Fitting a minibinder to a bacterial surface antigen domain

The starting design is a 70-residue minibinder that lays its second strand alongside a strand of the target, a bacterial surface antigen (D15) domain-containing protein from a Verrucomicrobiota bacterium. All structures here are computed, and every verdict on binding comes from a prediction of interface quality, not a measurement.

Target sequence: MDERFFNGGSTTVRSFGERDLGPHDHRGHPLGGEFYTIFNVEYTFPLYGELQGAVFVDAGNLLPEADNPGLGDMRYGIGAGLRYKLPIGPIRLDYGVNPNPREHEDFGAFHFSFGFAF

Starting design: PPVRVYYEDDPEAVRAARRRLNPPDPGLYITDLVVDDDGNEVLIQIFIDEDGNVIILIEDDDGIIVIIIN

Predicted complex (target, then binder):
């Protein structure tokens, strides 16, 4: 109907700041969209005790109109991170790199969070 | 292709399965999410542990299906 979605950030495409993936206006403000995809592949491995490392690739898009869905304007992130296990969820630390940044896109983004990402 | 269904729309069973899928357990995690404004939301999560056990979560508006292969 009229719900606008945003993409990019710590649980989506980690090379982007939160909600910073997708179309922007002439002043650089995110416009949002009506259709989006997220694809993540992550390999997590033990380091010490409750500490784990991770490497990941992220992909995703944000399209302005839901009646034209697809995989257009895909953006990518490649990165690595740390996880520390807690009973209520992990502490997460991620850095994602944008391999092909556009004019308004940063080279990468750092994310600190806790809890379940999916 | 469909695989053996293990869980259905039980919130506690879903929560328990989600806990098994969250990092930092060692393994490979794959997520695929598609969302449009018509309310169609499909989330697929796959975890493959060190021993080759596979957990698949498929979630939509109606509930979640947990599939375990080993």
């Amino acid at each position: 109907m009229d719900e606008r979605f945003f993409n990019g950030g710590s649980t989506t495409v980690r090379s982007f700041g939160e909600r910073d993936l997708g179309p922007h206006d002439h002043r650089g403000h995110p416009l949002g969209g009506e259709f989006y995809t997220i694809f993540n592949v992550e390999y997590t491995f033990p380091l010490y005790g409750e500490l784990q490392g991770a490497v990941f690739v992220d992909a995703g898009n944000l399209l302005p109109e839901a009646d034209n869905p697809g995989l257009g304007d895909m953006r990518y992130g490649i990165g690595a991170g740390l996880r520390y296990k807690l009973p209520i969820g992990p502490i997460r630390l991620d850095y994602g790199v944008n391999p092909n940044p556009r004019e308004h896109e940063d080279f990468g983004a750092f994310h600190f969070s806790f809890g379940f990402a999916f | 292709p469909p695989v053996r269904v293990y869980y259905e729309d039980d919130p506690e069973a879903v929560r328990a399965a989600r806990r098994r899928l969250n990092p930092p357990d060692p393994g490979l995690y794959i997520t695929d999410l598609v969302v449009d404004d018509d309310g169609n939301e499909v989330l697929i999560q796959i975890f493959i542990d060190e021993d080759g056990n596979v957990i698949i979560l498929i979630e939509d508006d109606d509930g979640i299906i947990v599939i375990i292969i080993n």

Binder residues 27 to 37 form a ladder of backbone hydrogen bonds with the target, running from its Thr44 to its Glu34. Just before that stretch, the binder's Pro24 sits against target Gln52, Arg83, Lys85 and Pro90. Each candidate changes the best design so far, called the template.

1. What do Arg19→His, Asp37→Lys and Gln45→Arg do? Arg19, in the first helix, has no steady target contact. Asp37 shares a backbone bond with target Glu34, placing two acids close together, and Gln45 rests on target Phe118. Result: the candidate scores above the start and becomes the template. Lys37 keeps the bond and reaches target Ala66, Arg45 stays on Phe118, and His19 makes no steady contact. The binder's Asp25 loses a salt bridge to target Lys85. The added contact may help, but no change is tested alone.

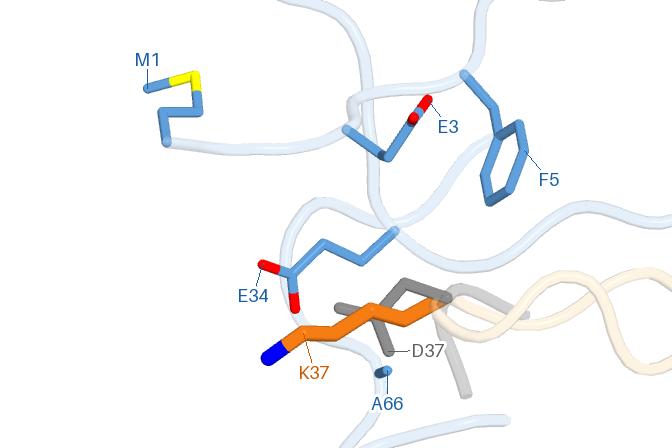
Asp37→Lys near target Glu34 and Ala66, with the old side chain gray, the new one orange and target residues blue. Throughout, dashed lines are the polar contacts of just the one model drawn; the text goes by what most predictions agree on, which may be fewer bonds.

2. How do Pro24→Val and Leu28→Glu fare? Pro24 lies against target Gln52, Arg83 and Lys85, while Leu28 only grazes target residues 41 to 43. Result: it scores far below the template, with no reliable placement on the target. Proline restricts the backbone, so removing it may loosen the loop, though the new acid could also be responsible.

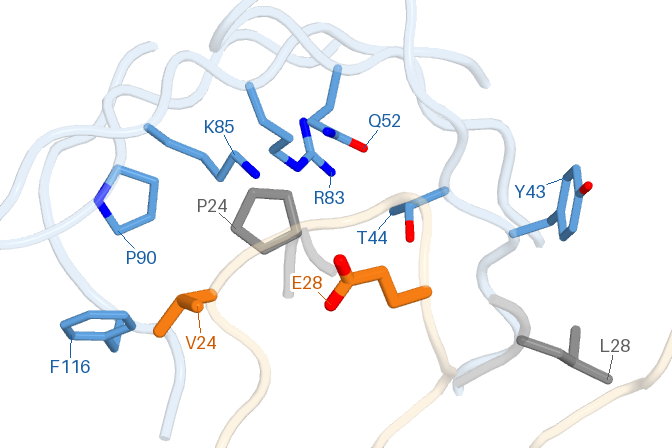
Pro24→Val and Leu28→Glu, laid onto the earlier pose near target Tyr43, Gln52, Arg83 and Lys85.

3. What about Leu28→Thr, Leu33→Met and Asp36→Gln, all in the pairing strand? Leu33 bonds to the backbone of target Ile38 and leans on that residue; the other two only brush the target. Result: the score falls far below the template's. No trustworthy pose emerges, leaving no contacts to explain the drop.

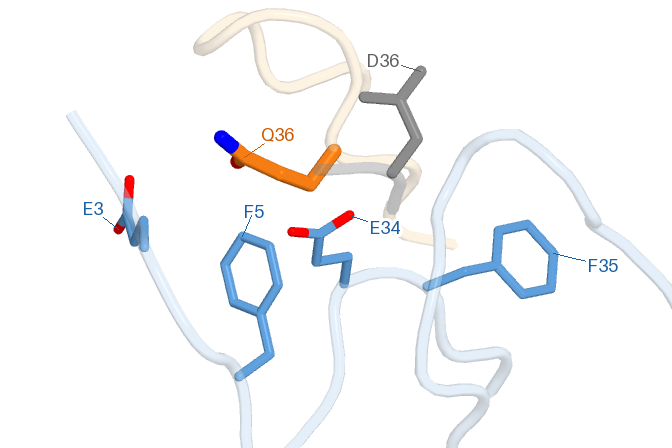
Asp36→Gln near target Phe5, Glu34 and Phe35.

4. What follows from Asp25→Glu, Gly27→Ser and Arg45→Phe? Asp25 and Gly27 both hydrogen-bond to target Thr44, and Arg45 touches target Phe118. Result: this one lands far below the template and cannot be placed with confidence. Glycine allows backbone shapes that other residues resist, which might matter where the loop enters the strand.

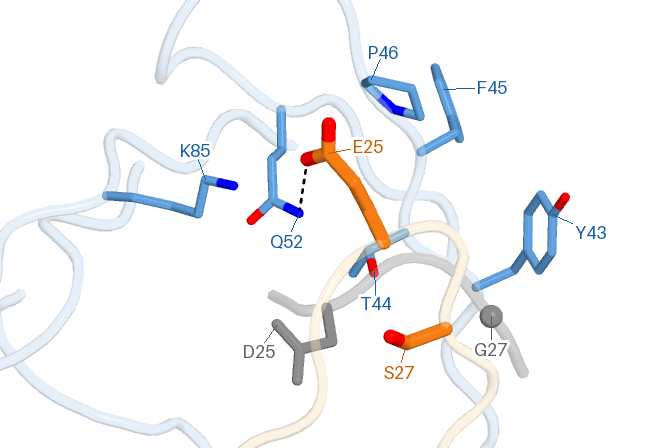
Asp25→Glu and Gly27→Ser near target Thr44, Pro46 and Gln52.

5. What happens with the smaller side chains of Asp25→Ser and Val35→Ala? Asp25 bonds to target Thr44. Val35 contacts target Phe5 and Tyr36 and pairs with the latter's backbone. Result: the pair scores above the template and replaces it. Ser25 only skims Thr44 and Gln52, and Ala35 keeps Tyr36 but leaves Phe5. Nearby, the binder's Leu33 gains contact with target Tyr36 and its Asp36 with target Phe35. The strand may be settling more closely, though either change could be the cause.

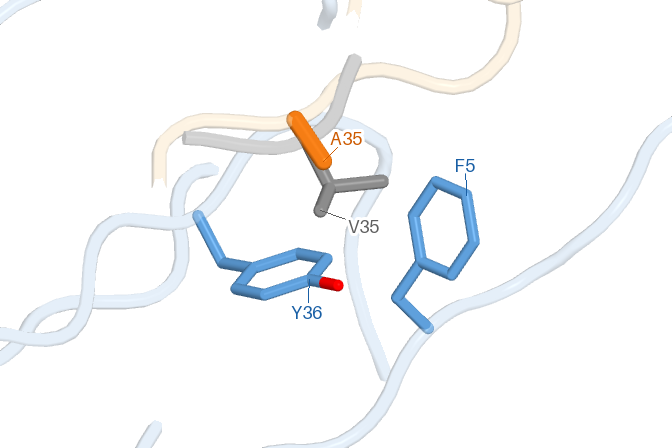
Val35→Ala beside target Phe5 and Tyr36.

6. Where do Gly27→Gln, Tyr29→Leu and Lys37→Leu lead? The old residues make backbone bonds to target Thr44, Glu42 and Glu34, respectively. Result: far below the template. All three bonds survive, Gln27 reaches target Tyr43, and Leu37 adds target Glu3 and Phe5. However, the binder's Pro24 loses target Gln52, Arg83 and Lys85, suggesting that the added packing cannot make up for an unseated loop.

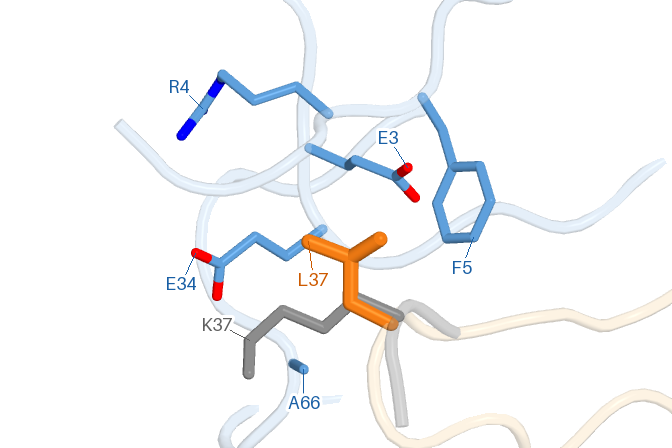
Lys37→Leu near target Glu3, Phe5 and Glu34.

7. How does the design take Asn22→Gln and Ala35→Val? Asn22, in the first helix, rests on target Phe116, and Ala35 pairs with target Tyr36. Result: the candidate scores far below the template. Gln22 finds no steady partner, and Val35 regains Phe5 but lacks the backbone bond. Pro24 again loses its hold on the target. The binder seems to shift, for reasons the contacts leave unclear.

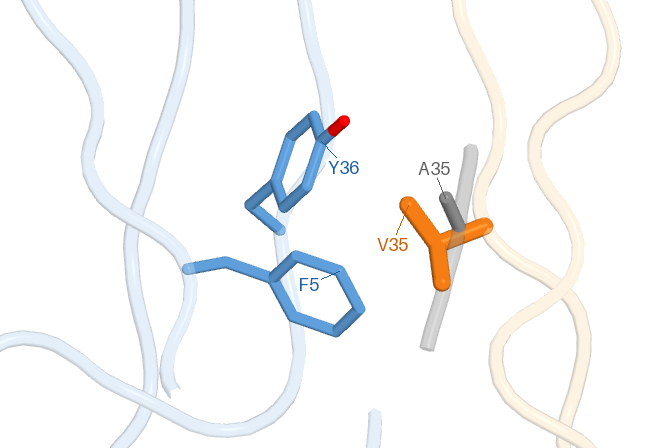
Ala35→Val beside target Phe5 and Tyr36.

8. What comes of Lys37→Glu, Arg45→Gln and Ile55→Thr? Lys37 pairs with target Glu34, Arg45 touches target Phe118, and Ile55, in the fourth strand, has no steady target contact. Result: it scores about level with the template, which stays. Glu37 keeps the backbone bond and touches target Phe5, while Gln45 leaves Phe118. An acid is back beside target Glu34 at no evident cost, so charge here seems to matter little.

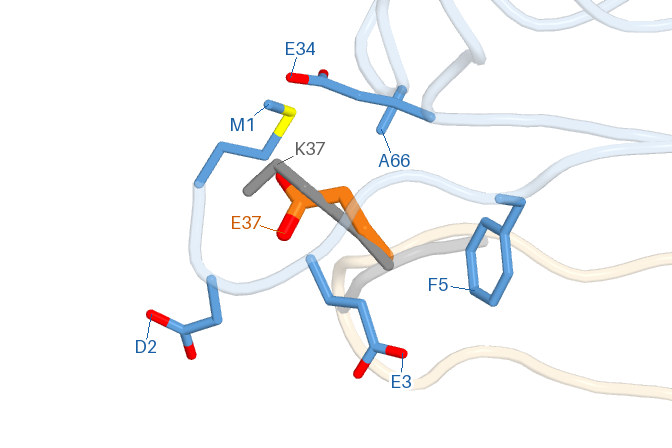
Lys37→Glu near target Phe5, Glu34 and Ala66.

9. What do Val14→Ile, Asn22→Gln and Pro23→Glu bring? Val14, in the helix, has no steady target contact, Asn22 rests on target Phe116, and Pro23 grazes target Pro90, Arg92 and Phe116. Result: the trio scores above the template and is carried forward. Gln22 now bonds through its backbone to target Arg92 and through its side chain to the backbone of target Ala117. Glu23 lies lightly against target Lys85 and Arg92, where an acid could suit, and Ile14 stays clear. Since Gln22 made neither bond in candidate 7, its surroundings probably matter.

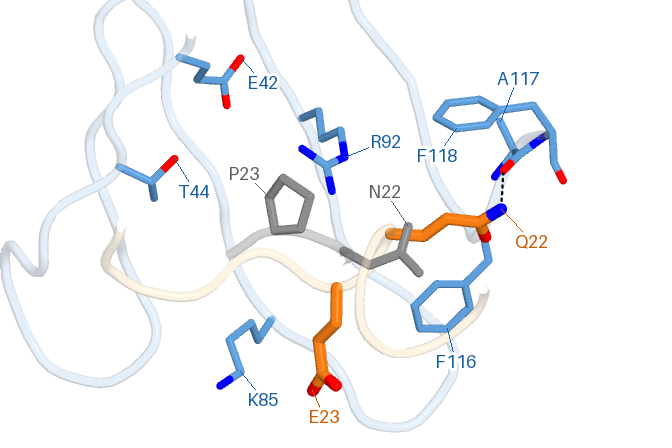
Asn22→Gln and Pro23→Glu near target Lys85, Arg92, Phe116 and Ala117.

10. Do Pro2→Glu, Ala35→Val and Asp61→Pro move the score? Pro2 and Asp61 sit in loops without steady target contacts, and Ala35 pairs with target Tyr36. Result: the score is much the same, and the template remains. The loop positions still make no contact. Val35 touches Phe5 and this time keeps its backbone bond, so valine alone is unlikely to explain candidate 7.

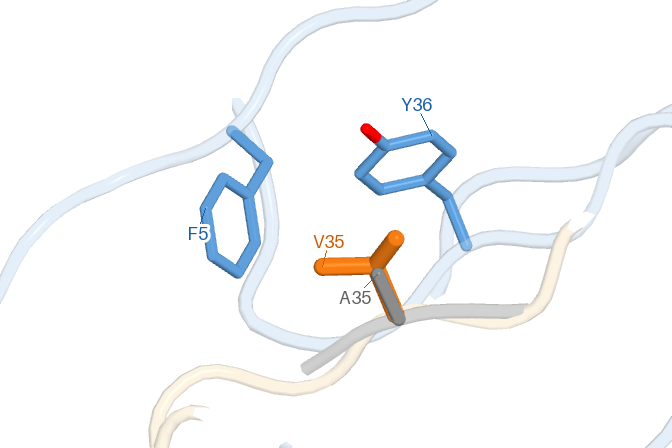
Ala35→Val with target Phe5 and Tyr36.

11. What is the effect of Gln22→Glu, Pro24→Glu and Arg45→Lys? Gln22 bonds to target Arg92 and Ala117. Pro24 bonds to target Gln52 and nestles against Arg83, Lys85, Pro90 and Arg92. Arg45 now has no steady contact. Result: this candidate scores below the template. Glu24 forms salt bridges with Arg83 and Arg92 but also approaches target Glu42, and Lys45 bonds to the backbone of target Phe118. Glu22 rests on target Phe116 with both hydrogen bonds gone. Those losses, repulsion or a looser loop may outweigh the salt bridges.

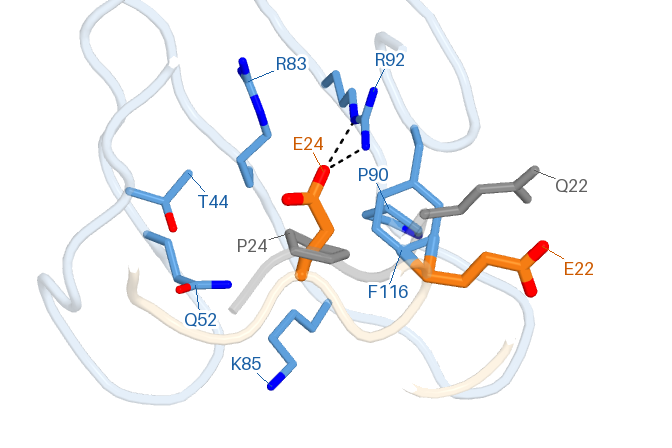
Pro24→Glu and Gln22→Glu near target Arg83, Lys85, Arg92 and Phe116.

12. What if the strand takes Asp32→Phe and Val34→Glu? Asp32 lies against target Phe39, and Val34 against target Phe35 and Thr37. Result: it scores neither clearly above nor below the template and is not kept. Both new side chains touch the same partners despite very different chemistry, suggesting tolerant positions.

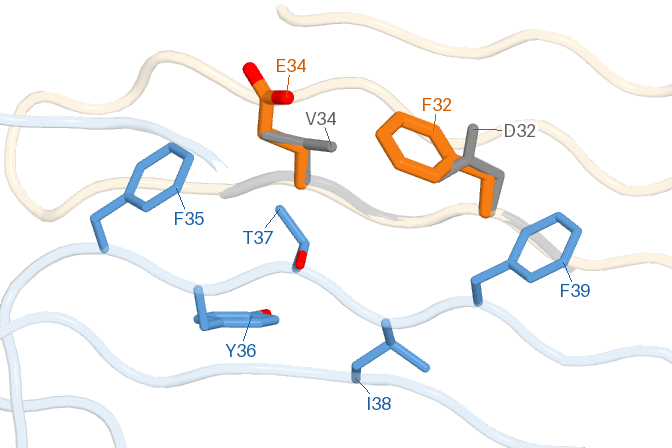
Val34→Glu and Asp32→Phe along target Phe35, Thr37 and Phe39.

13. How do Leu28→Tyr, Leu33→Tyr and Glu50→Lys compare? Leu28 skims target Val41 and Glu42, Leu33 sits on target Tyr36 and Ile38, and Glu50 brushes target Pro46. Result: the combination comes in below the template. Tyr28 reaches target Tyr43 and Tyr33 keeps leucine's contacts, while Lys50 has none and the binder's Lys37 leaves target Ala66. The rings may be too bulky, but the contacts do not settle it.

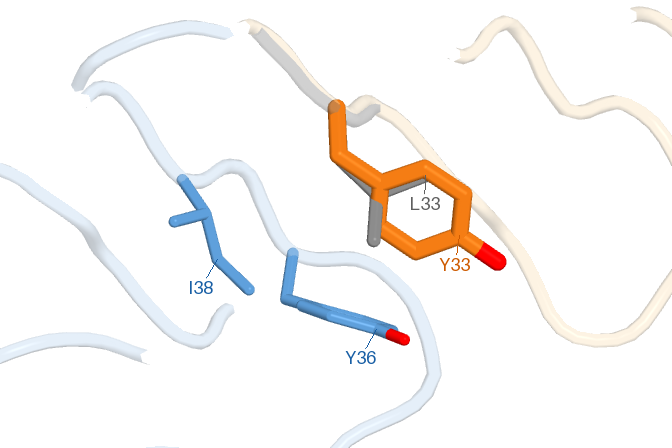
Leu33→Tyr beside target Tyr36 and Ile38.

14. What happens with Pro26→Leu and Leu28→Met? Pro26, at the end of the loop, lies on target Pro46 and Gln52; Leu28 makes only glancing contact. Result: the score drops far below the template's. Leu26 trades Gln52 for target Phe45, and Met28 settles on target Val41 and Glu42. Meanwhile, the binder's Gln22 loses its bond to target Arg92, and Pro24 loses Gln52 and Arg83. The proline may have been holding this loop in shape.

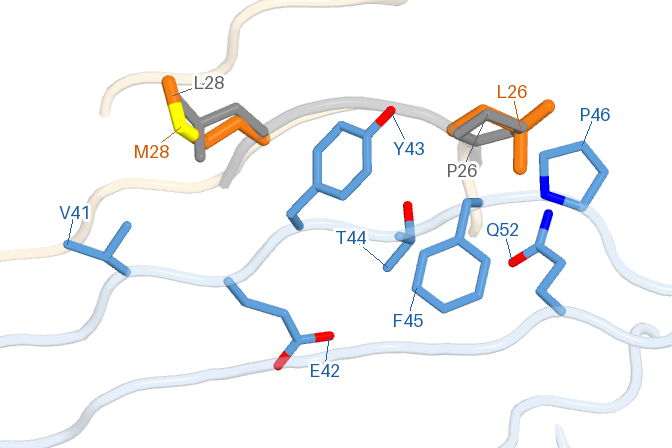
Pro26→Leu and Leu28→Met near target Val41, Glu42, Phe45, Pro46 and Gln52.

15. What about Gln22→Glu with Gly27→Glu? Gln22 bonds to target Arg92 and Ala117, and Gly27 to target Thr44. Result: it scores far below the template, without a dependable pose. Candidate 11 carried Glu22 and still docked, so suspicion falls more on replacing the glycine.

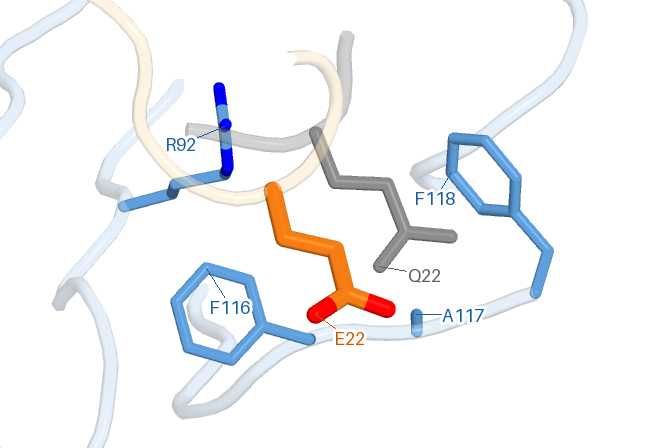
Gln22→Glu, laid onto the earlier pose near target Arg92, Phe116 and Ala117.

16. How does it go with Gln22→Asn and Arg45→Gln? Gln22 has its bonds to target Arg92 and Ala117, and Arg45 has no steady partner. Result: the score is on a par with the template's, so nothing is carried forward. The shorter Asn22 keeps the Arg92 bond but misses Ala117, and Gln45 stays free. The Ala117 bond therefore looks dispensable.

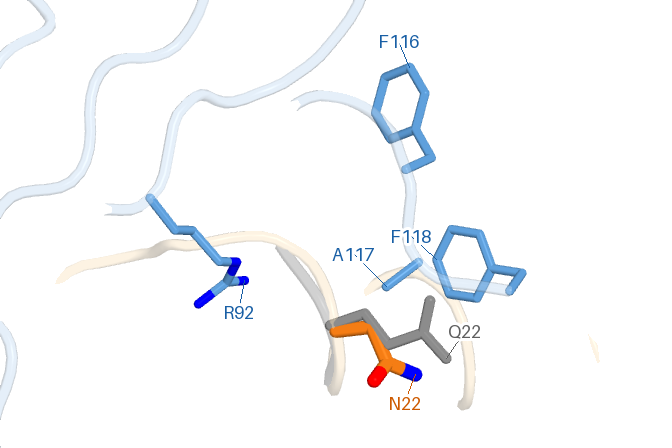
Gln22→Asn near target Arg92, Phe116 and Ala117.

17. What do Gly27→Tyr, Tyr29→Phe and Leu33→Lys produce? These positions pair with target Thr44, Glu42 and Ile38, and Leu33 also touches target Tyr36. Result: a score far below the template's. The three backbone bonds hold and Lys33 keeps leucine's partners, but Gln22 loses target Arg92 and Pro24 loses target Gln52 and Arg83. As in candidate 6, a side chain at position 27 may be displacing the loop.

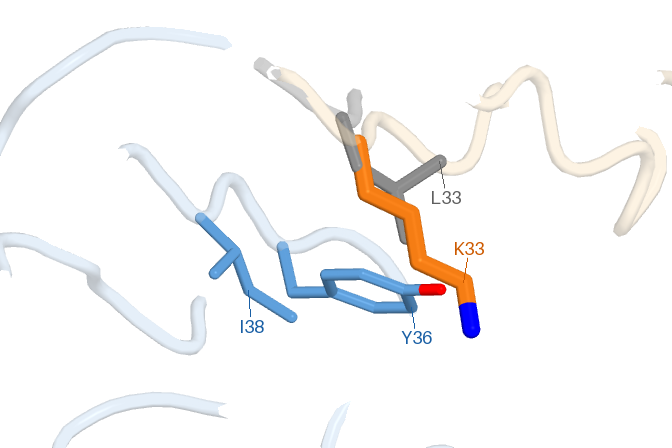
Leu33→Lys beside target Tyr36 and Ile38.

18. What is the effect of Tyr29→Arg, Asp32→Phe and Ala35→Val? Tyr29 pairs with target Glu42, Asp32 lies on target Phe39, and Ala35 pairs with target Tyr36. Result: the candidate scores about even with the template, which stays. These contacts all persist, and Val35 adds target Phe5. Position 29 seems to contribute mainly through its backbone.

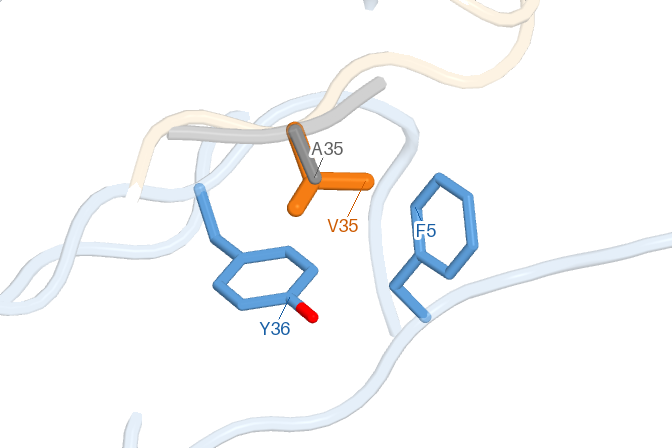
Ala35→Val next to target Phe5 and Tyr36.

Candidate 9 is the best design. It combines the changes from candidates 1, 5 and 9 and scores far above the start, with a confidently predicted interface in which the binder's His19 also touches target Phe116.

Final design: PPVRVYYEDDPEAIRAARHRLQEPSPGLYITDLVADKDGNEVLIRIFIDEDGNVIILIEDDDGIIVIIIN

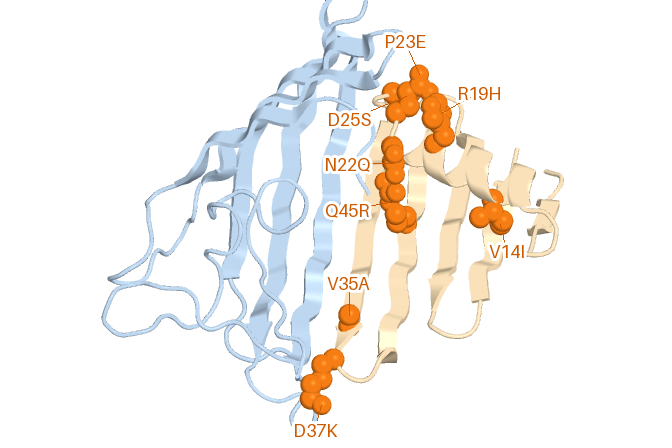
The final complex, with the target pale blue, the binder pale orange and side chains that differ from the start as orange spheres.

For this target, the predictions favor a strand paired with its Glu34 to Thr44, together with a loop seated against its Gln52, Arg83, Lys85 and Arg92. On the binder, they favor prolines at 24 and 26, glycine at 27, a neutral amide at 22, and leucines at 28 and 33, though these were only ever replaced alongside other changes. Ile30, never varied, supplies hydrophobic contact with target Phe39 and Val41. Position 35 takes alanine or, usually, valine, while 29, 32, 34 and 37 accept quite different side chains, including charged ones.

The main thing to avoid is disturbing the loop. Every candidate that replaces Gly27 scores far below its template, and every large drop that still yields a pose loses Pro24's contacts with target Gln52 and Arg83. In these predictions, extra packing along the strand does not repay that loss.